# Fitting a Minibinder to a Vibrio Formyltransferase Family Protein

A surface that mixes charged side chains, nonpolar patches and exposed backbone poses a difficult chemical problem: a binder must cover the oily parts while compensating every polar group it removes from water. Such a site, formed mostly by loops on a formyltransferase family protein from Vibrio, was the target for a 75-residue minibinder. All structures and binding changes described here were computed predictions, not experimental observations.

Target sequence: MNCNKVIILSGYDYSESFKHLSDFEYSVIIPKNEPLLDEGARERLSSVLGEKLMELNYQDVEQHILAERPDILITFGWRRIVSSNIINSAKYAINVHPAILPEYKGYHPVPHVLINNESHHGVTAHIITDALDAGDIVHIEKFEISKFSTLNEIQTQVNDIMPQFLVKLFDKVFKGDFTLLPNEDSKTKIVAGKRTPEDSEIPLDMPIGQAYDYIRACDEVRFPAFIMIEGKKVILRIEPTLNV

Starting binder: MTEEERMLLAMMKALKKNGIMDPEVQSKYDEAMRLLRNGELDDDQFYSFYSFFYDYFEYYFGDDYFDFDDFDLDL

In silico complex, binder last:
Amino acid sequence: MNCNKVIILSGYDYSESFKHLSDFEYSVIIPKNEPLLDEGARERLSSVLGEKLMELNYQDVEQHILAERPDILITFGWRRIVSSNIINSAKYAINVHPAILPEYKGYHPVPHVLINNESHHGVTAHIITDALDAGDIVHIEKFEISKFSTLNEIQTQVNDIMPQFLVKLFDKVFKGDFTLLPNEDSKTKIVAGKRTPEDSEIPLDMPIGQAYDYIRACDEVRFPAFIMIEGKKVILRIEPTLNV
Amino acid sequence: MTEEERMLLAMMKALKKNGIMDPEVQSKYDEAMRLLRNGELDDDQFYSFYSFFYDYFEYYFGDDYFDFDDFDLDL
Repeated sequence: MNCNKVIILSGYDYSESFKHLSDFEYSVIIPKNEPLLDEGARERLSSVLGEKLMELNYQDVEQHILAERPDILITFGWRRIVSSNIINSAKYAINVHPAILPEYKGYHPVPHVLINNESHHGVTAHIITDALDAGDIVHIEKFEISKFSTLNEIQTQVNDIMPQFLVKLFDKVFKGDFTLLPNEDSKTKIVAGKRTPEDSEIPLDMPIGQAYDYIRACDEVRFPAFIMIEGKKVILRIEPTLNV
Repeated sequence: MTEEERMLLAMMKALKKNGIMDPEVQSKYDEAMRLLRNGELDDDQFYSFYSFFYDYFEYYFGDDYFDFDDFDLDL
């Protein structure tokens, strides 16, 4: 299968990953009206992508994609629902999900992976359907995590593997080597729920062993775990040692 | 308002609409809204508020879908 037109829809600064795709023929659309793409992010993306980059307001994207009719559409941090019209305009529409499927569909997968004491995490590229994270798997990369892994460390690991993940995905896409793996709903461990600030509070009566997993599942830099003592927030920190 | 200020306001309104309004966020929201309404938001203040709301918005809604076109950006 020859795939000649590949378009990425990206709502986030993935410039570090795109650096590794310079030898491929593709284009990237970023939204002009996305708050997570500030001026610095746009400058980095423009520097890496050059003529591959196009900026559109979200509301103009559908008409553009319907006119282009790409062979492959890839969503990578895209923050708008992709309509059936867009999906059907491509031979394949693919989403990059920062978790292993079928186990961890939905939002905020890393906190749930840690709370469940998993031994692995990863990144999945899957076919887009009308159901959230439900289409068959195009490519998956897994890495080991441990009882000592934290949310921030796992996010770093995801970022570290993402460039090679995308290179392998693109090799499959441009060679037409699409061996699809089933994404069986019966194997889903969670449909990840949206976390809120209240989810960083650790109940005082939670067993300490369980609390450990909840603490390491928080963003220790920006939104750390805390307890409430006499109406006051007390930050909780853990520091594993190499000697135990 | 500048386009950058519109993006700041969009993040602020999204957080409020979705109930991400602990006391610190509410305090920052009220101060930023006052400065925007008065036209008194200087570059250093803008950066400080943008960075603050960016962290909340990215963390709690980075994986979410939003219809940014529906924001009422009137102050």

In the starting model, the binder's third helix ran from target P35 and L36 to target R222 and F223, and the following loop lay along target R79, R80 and I81. Each candidate carried one mutation of the template, meaning the best design so far.

## The aromatic face of helix 3

The first candidate, Y60→S, replaced a binder tyrosine that rested against target R195, T196, P197 and F223. Its predicted binding strength was far lower than the template's, and the model could not place it reliably on the target. Serine was probably too small to cover the surface that the ring had occupied.

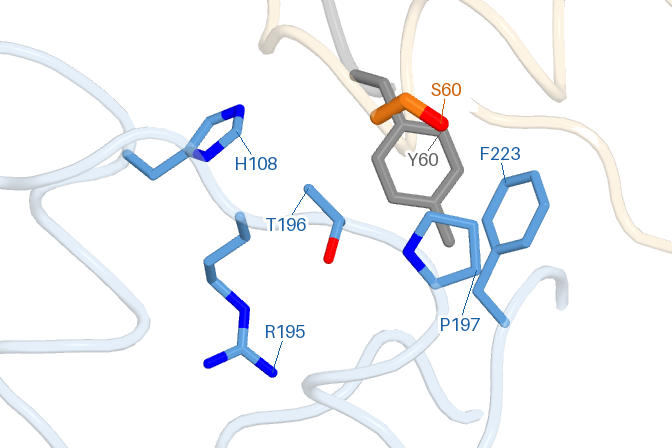
Y60→S laid onto the template's pose, with the old side chain gray, the new one orange, and target H108, R195, T196, P197 and F223 blue. Throughout, dashed lines are the polar contacts of just the one model drawn; some don't hold up in repeat predictions, and the text doesn't count them.

Binder Y54 touched target L36 and hydrogen-bonded to its backbone. With Y54→K, affinity was expected to decrease. The lysine still touched L36 and formed a salt bridge with target D38, but the backbone bond was gone. An ion pair must compete with water, and this one may not have repaid the loss.

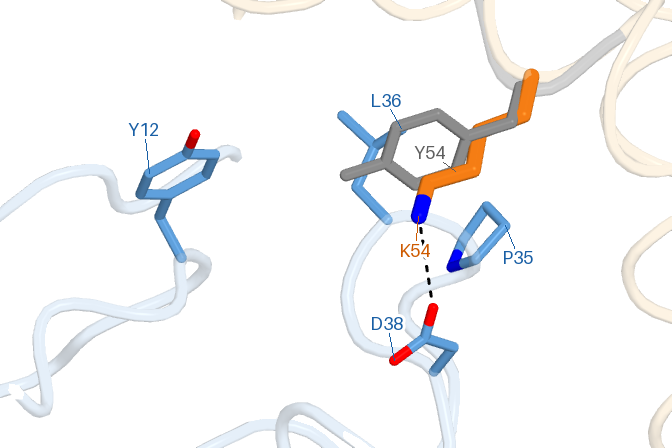
Y54→K beside target Y12, P35, L36 and D38.

Y56→F removed the hydroxyl from a binder ring that lay against target F223. The mutation was predicted to be detrimental to binding. Phenylalanine kept that contact, but binder Y60 lost its own contact with F223, and binder F57 drew away from target P35 and R79. The hydroxyl may have helped indirectly to seat the helix.

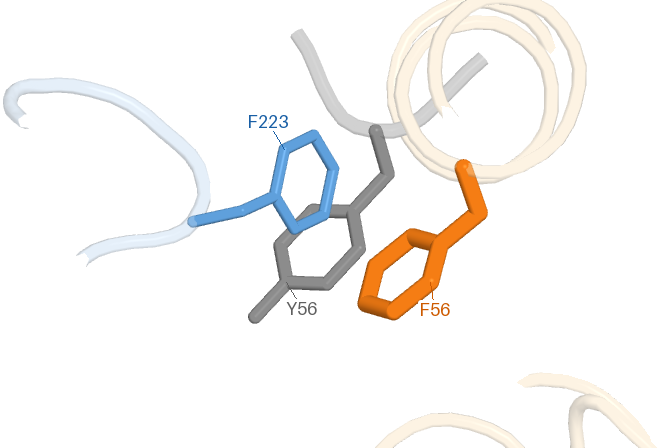
Y56→F next to target F223.

Y54→Q put a neutral amide in place of the binder tyrosine bonded to the backbone of target L36. Computed scoring placed it about level with the template, which was retained. Glutamine hydrogen-bonded to the backbone of neighbouring target P35. Taken with the lysine result, this suggested that a bond to this stretch of backbone mattered more than an aromatic ring.

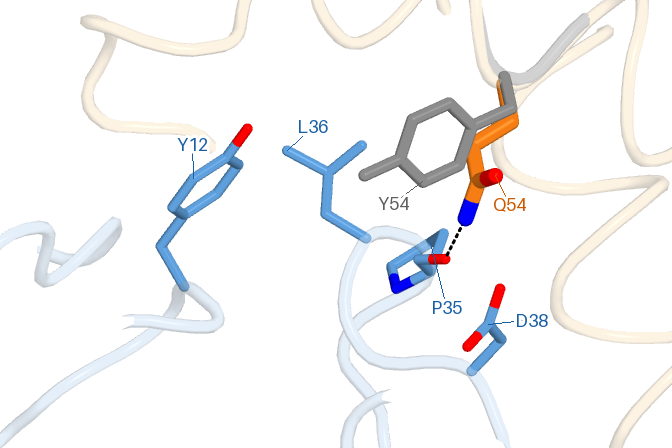
Y54→Q beside target Y12, P35, L36 and D38.

Y60→F altered the binder ring that met target R195, T196, P197 and F223. Modelled binding strength seemed lower than for the template. Phenylalanine touched the same residues, so its own contacts did not explain the decline, although binder I20 and D55 lost some packing. Because serine had fared much worse, both the ring and the hydroxyl at its tip appeared to contribute.

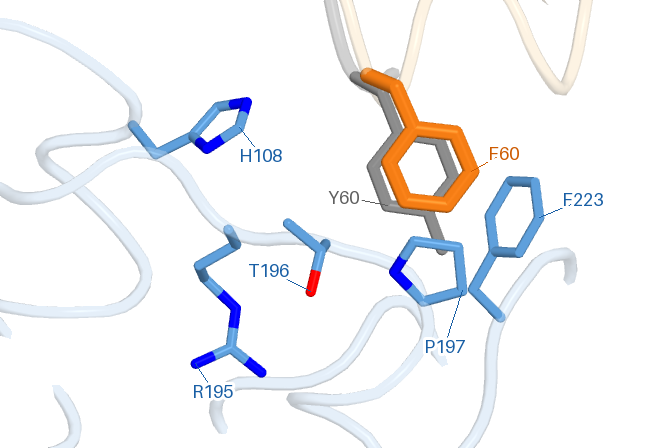
Y60→F with target H108, R195, T196, P197 and F223.

F57→Y added a hydroxyl to a binder ring in contact with target P35, L36 and R79. Affinity was expected to stay roughly put, and the template was unchanged. The tyrosine made no persistent contact with the target, while binder Y65 reached target W78. The original packing at position 57 was perhaps dispensable, or was offset elsewhere.

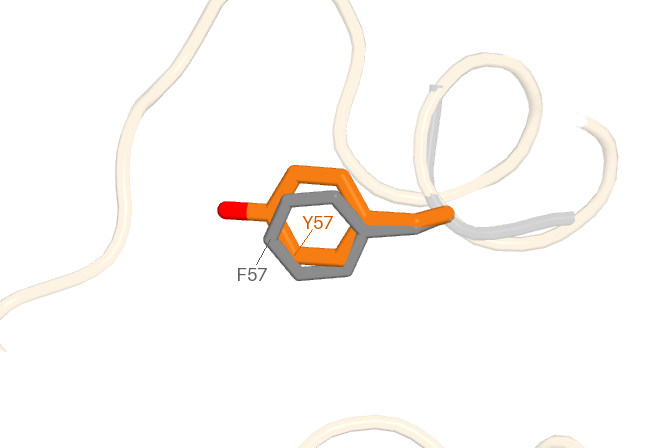
F57→Y, with the old binder laid onto the new pose and no target residue close enough to be drawn.

## The end of helix 3 and the adjoining loop

Binder F66 leaned on target R79, and their backbones shared a hydrogen bond. F66→I was predicted to be beneficial for binding, and this candidate became the template. The pose shifted, and the isoleucine's backbone bonded to those of both target R79 and I81. In helix 1, binder E3 gained a salt bridge with target R80, while binder M7 and M11 left target P35. Isoleucine branches at its β-carbon and favors an extended chain, which may have promoted the strand-like pairing.

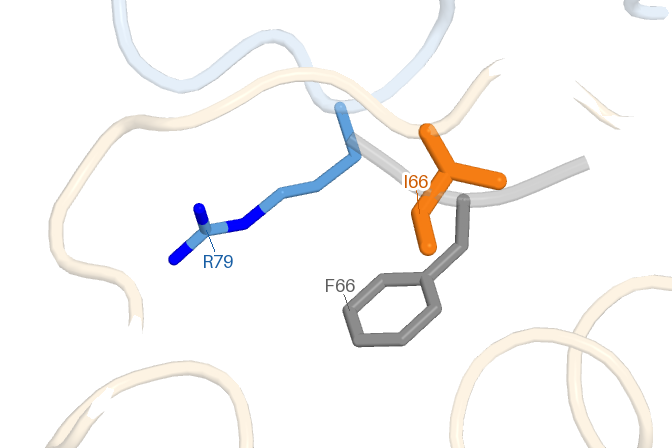
F66→I alongside target R79.

Y59→E replaced a binder tyrosine that lay against target H108, D219 and F223 and bonded to H108 through its own backbone. Computed scoring put it far below the template. No dependable bound arrangement emerged. A plausible cause was that the mutation both removed a broad ring and brought negative charge toward the acidic target D219.

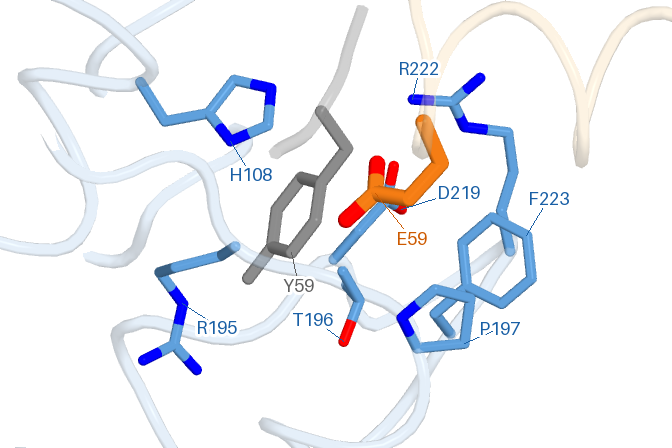
Y59→E near target H108, D219, R222 and F223.

Y65→A trimmed a binder side chain that, in the shifted pose, hydrogen-bonded to target T75 and touched target W78 through V82. Predicted binding strength was higher than for the template, and the mutation was carried forward with F66→I. Alanine still contacted target R79, R80 and I81, and binder Y54 gained a hydrogen bond to target Y12. Binder D63 also moved away from the like charge of target D133, though it lost a bond to target N95. The smaller residue may have let the loop settle with less strain.

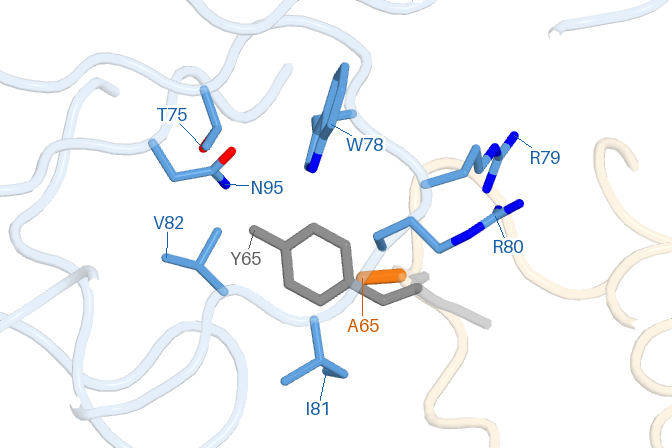
Y65→A with target T75, W78 through V82, and N95.

## The binder's loops and their helical neighbours

D22→W introduced a bulky ring where a binder loop aspartate touched target P197. Affinity was expected to fall sharply. The tryptophan lay against target E198 and hydrogen-bonded to it, but the pose shifted, separating binder E3, N18 and Y47 from target Y58, K194 and P35, respectively. Accommodating the ring seemingly cost more across the interface than it gained locally.

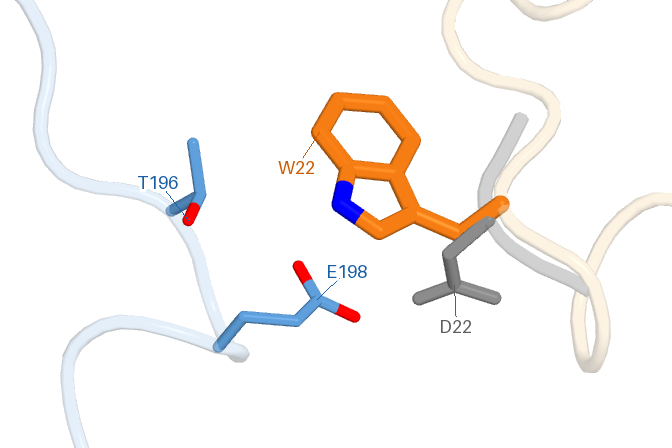
D22→W near target T196 and E198, with the old binder laid onto the new pose.

D64→Q removed the charge from a binder residue whose backbone hydrogen-bonded to target R79. The model rated the mutation beneficial for binding, and it joined F66→I/Y65→A in the template. Glutamine bonded to the backbone of target G106, and binder N18 gained a bond to target Y107, although several contacts with R79 were lost. Glutamine reaches farther than aspartate and can donate hydrogen bonds, which probably suited an exposed backbone carbonyl.

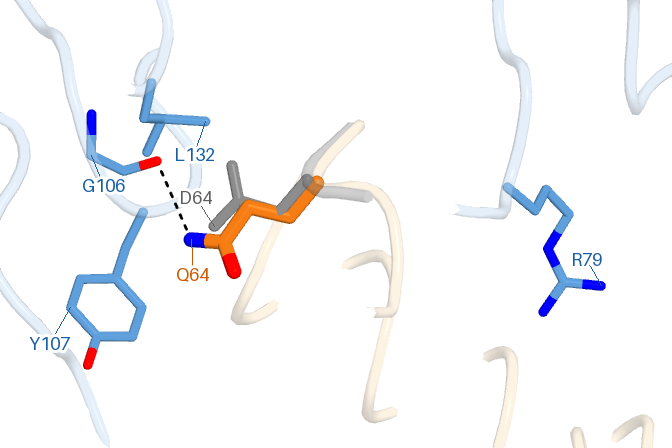
D64→Q among target R79, G106, Y107 and L132.

Y59→E was then made in this template, where the binder tyrosine touched target P111, L151, D219 and F223. Computed scoring placed the candidate far below the template. The backbone bond to target H108 and the contact with F223 survived, but glutamate left P111 and L151 uncovered and put its charge close to D219. This supported the earlier inference of lost packing combined with repulsion.

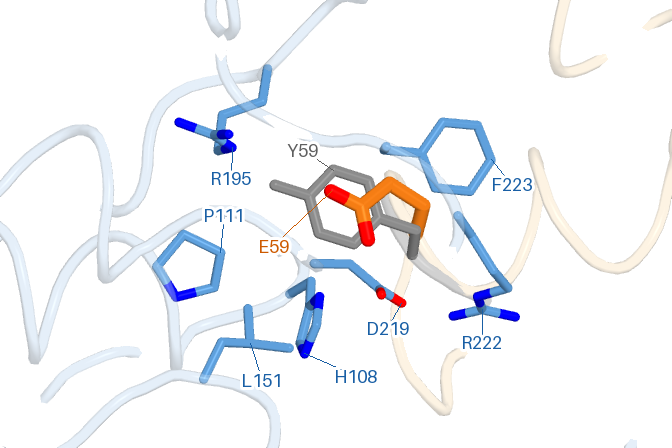
Y59→E among target H108, P111, L151, D219 and F223.

## Helix 1 and the region around helix 3

E3→D shortened a binder side chain that touched target Q59 and formed a salt bridge with target R80. Predicted binding strength seemed level with the template, and the mutation was not kept. Aspartate gave up the salt bridge but rested on target Y58 and bonded to the backbones of target Y58 and Q59. The exchange was apparently about even.

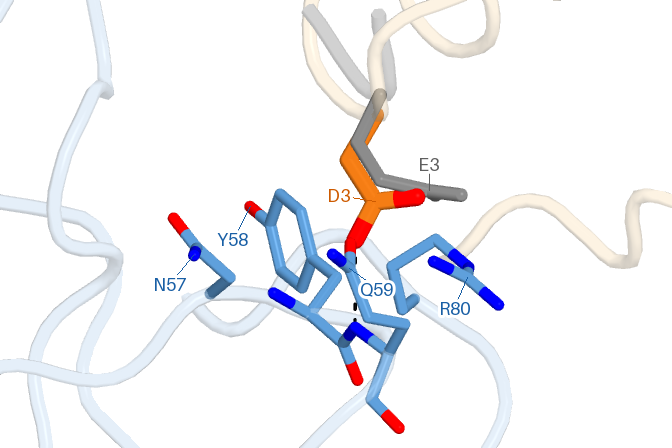
E3→D near target N57, Y58, Q59 and R80.

Binder D63 hydrogen-bonded to target H97 and touched both it and target P98. With D63→F, affinity was predicted to decrease. Phenylalanine retained only the P98 contact, and binder M7 parted from target R79 and R80. The nonpolar ring probably could not replace the polar interaction with histidine.

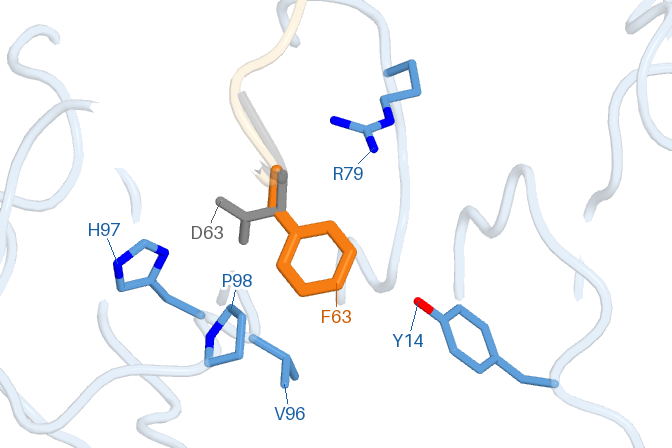
D63→F with target Y14, R79, V96, H97 and P98.

Y56→R exchanged the binder tyrosine on target F223 for a flexible, positively charged side chain. The modelled effect on binding was detrimental. Arginine still touched F223, but binder D55 lost packing against target R222, as did binder D22 against target P197. Since phenylalanine had also fallen short, merely reaching F223 seemed insufficient, and the contacts left the preference for tyrosine partly unexplained.

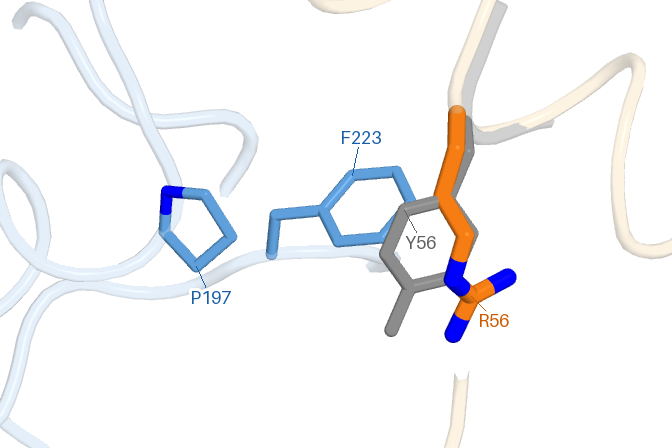
Y56→R near target P197 and F223.

## The interface as a whole

The best design overall carried D64→Q/Y65→A/F66→I. It was predicted to bind far better than the starting design, and its interface was modelled with confidence.

Final binder: MTEEERMLLAMMKALKKNGIMDPEVQSKYDEAMRLLRNGELDDDQFYSFYSFFYDYFEYYFGDQAIDFDDFDLDL

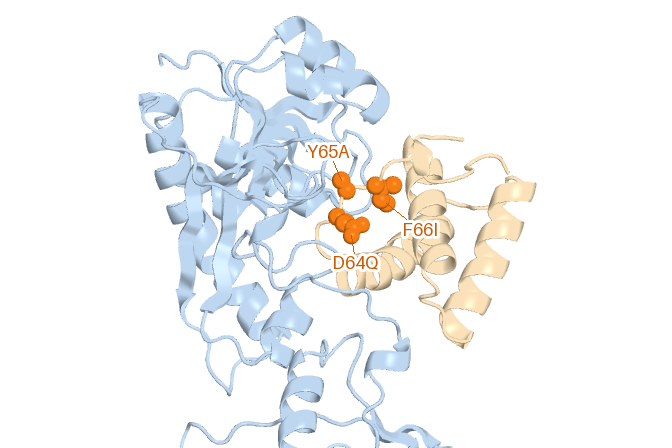
The whole final complex, with the target pale blue, the binder pale orange, and the side chains of D64→Q/Y65→A/F66→I as orange spheres.

The predictions favored a binder that held this target with both an aromatic helix and an extended loop. On helix 3, they favored Y59 against target P111, L151, D219 and F223, Y60 against target R195 through P197, and Y56 against target F223. Binder D55 and E58 supplied salt bridges to target R222, although neither was varied. Position 54 accepted tyrosine or glutamine, and position 57 phenylalanine or tyrosine, at least in the starting pose. On helix 1, position 3 accepted either acidic residue.

In the loop, the predictions favored aspartate at 63 for target H97, a neutral hydrogen-bond donor at 64 for target G106, a small side chain at 65, and a β-branched residue at 66, where the backbone paired with target R79 and I81. They weighed most heavily against an acid at 59, a small residue at 60 and a bulky ring at 22. They also disfavored positive charge at 54 or 56, a nonpolar ring at 63, and removal of the tyrosine hydroxyl at 56 or 60.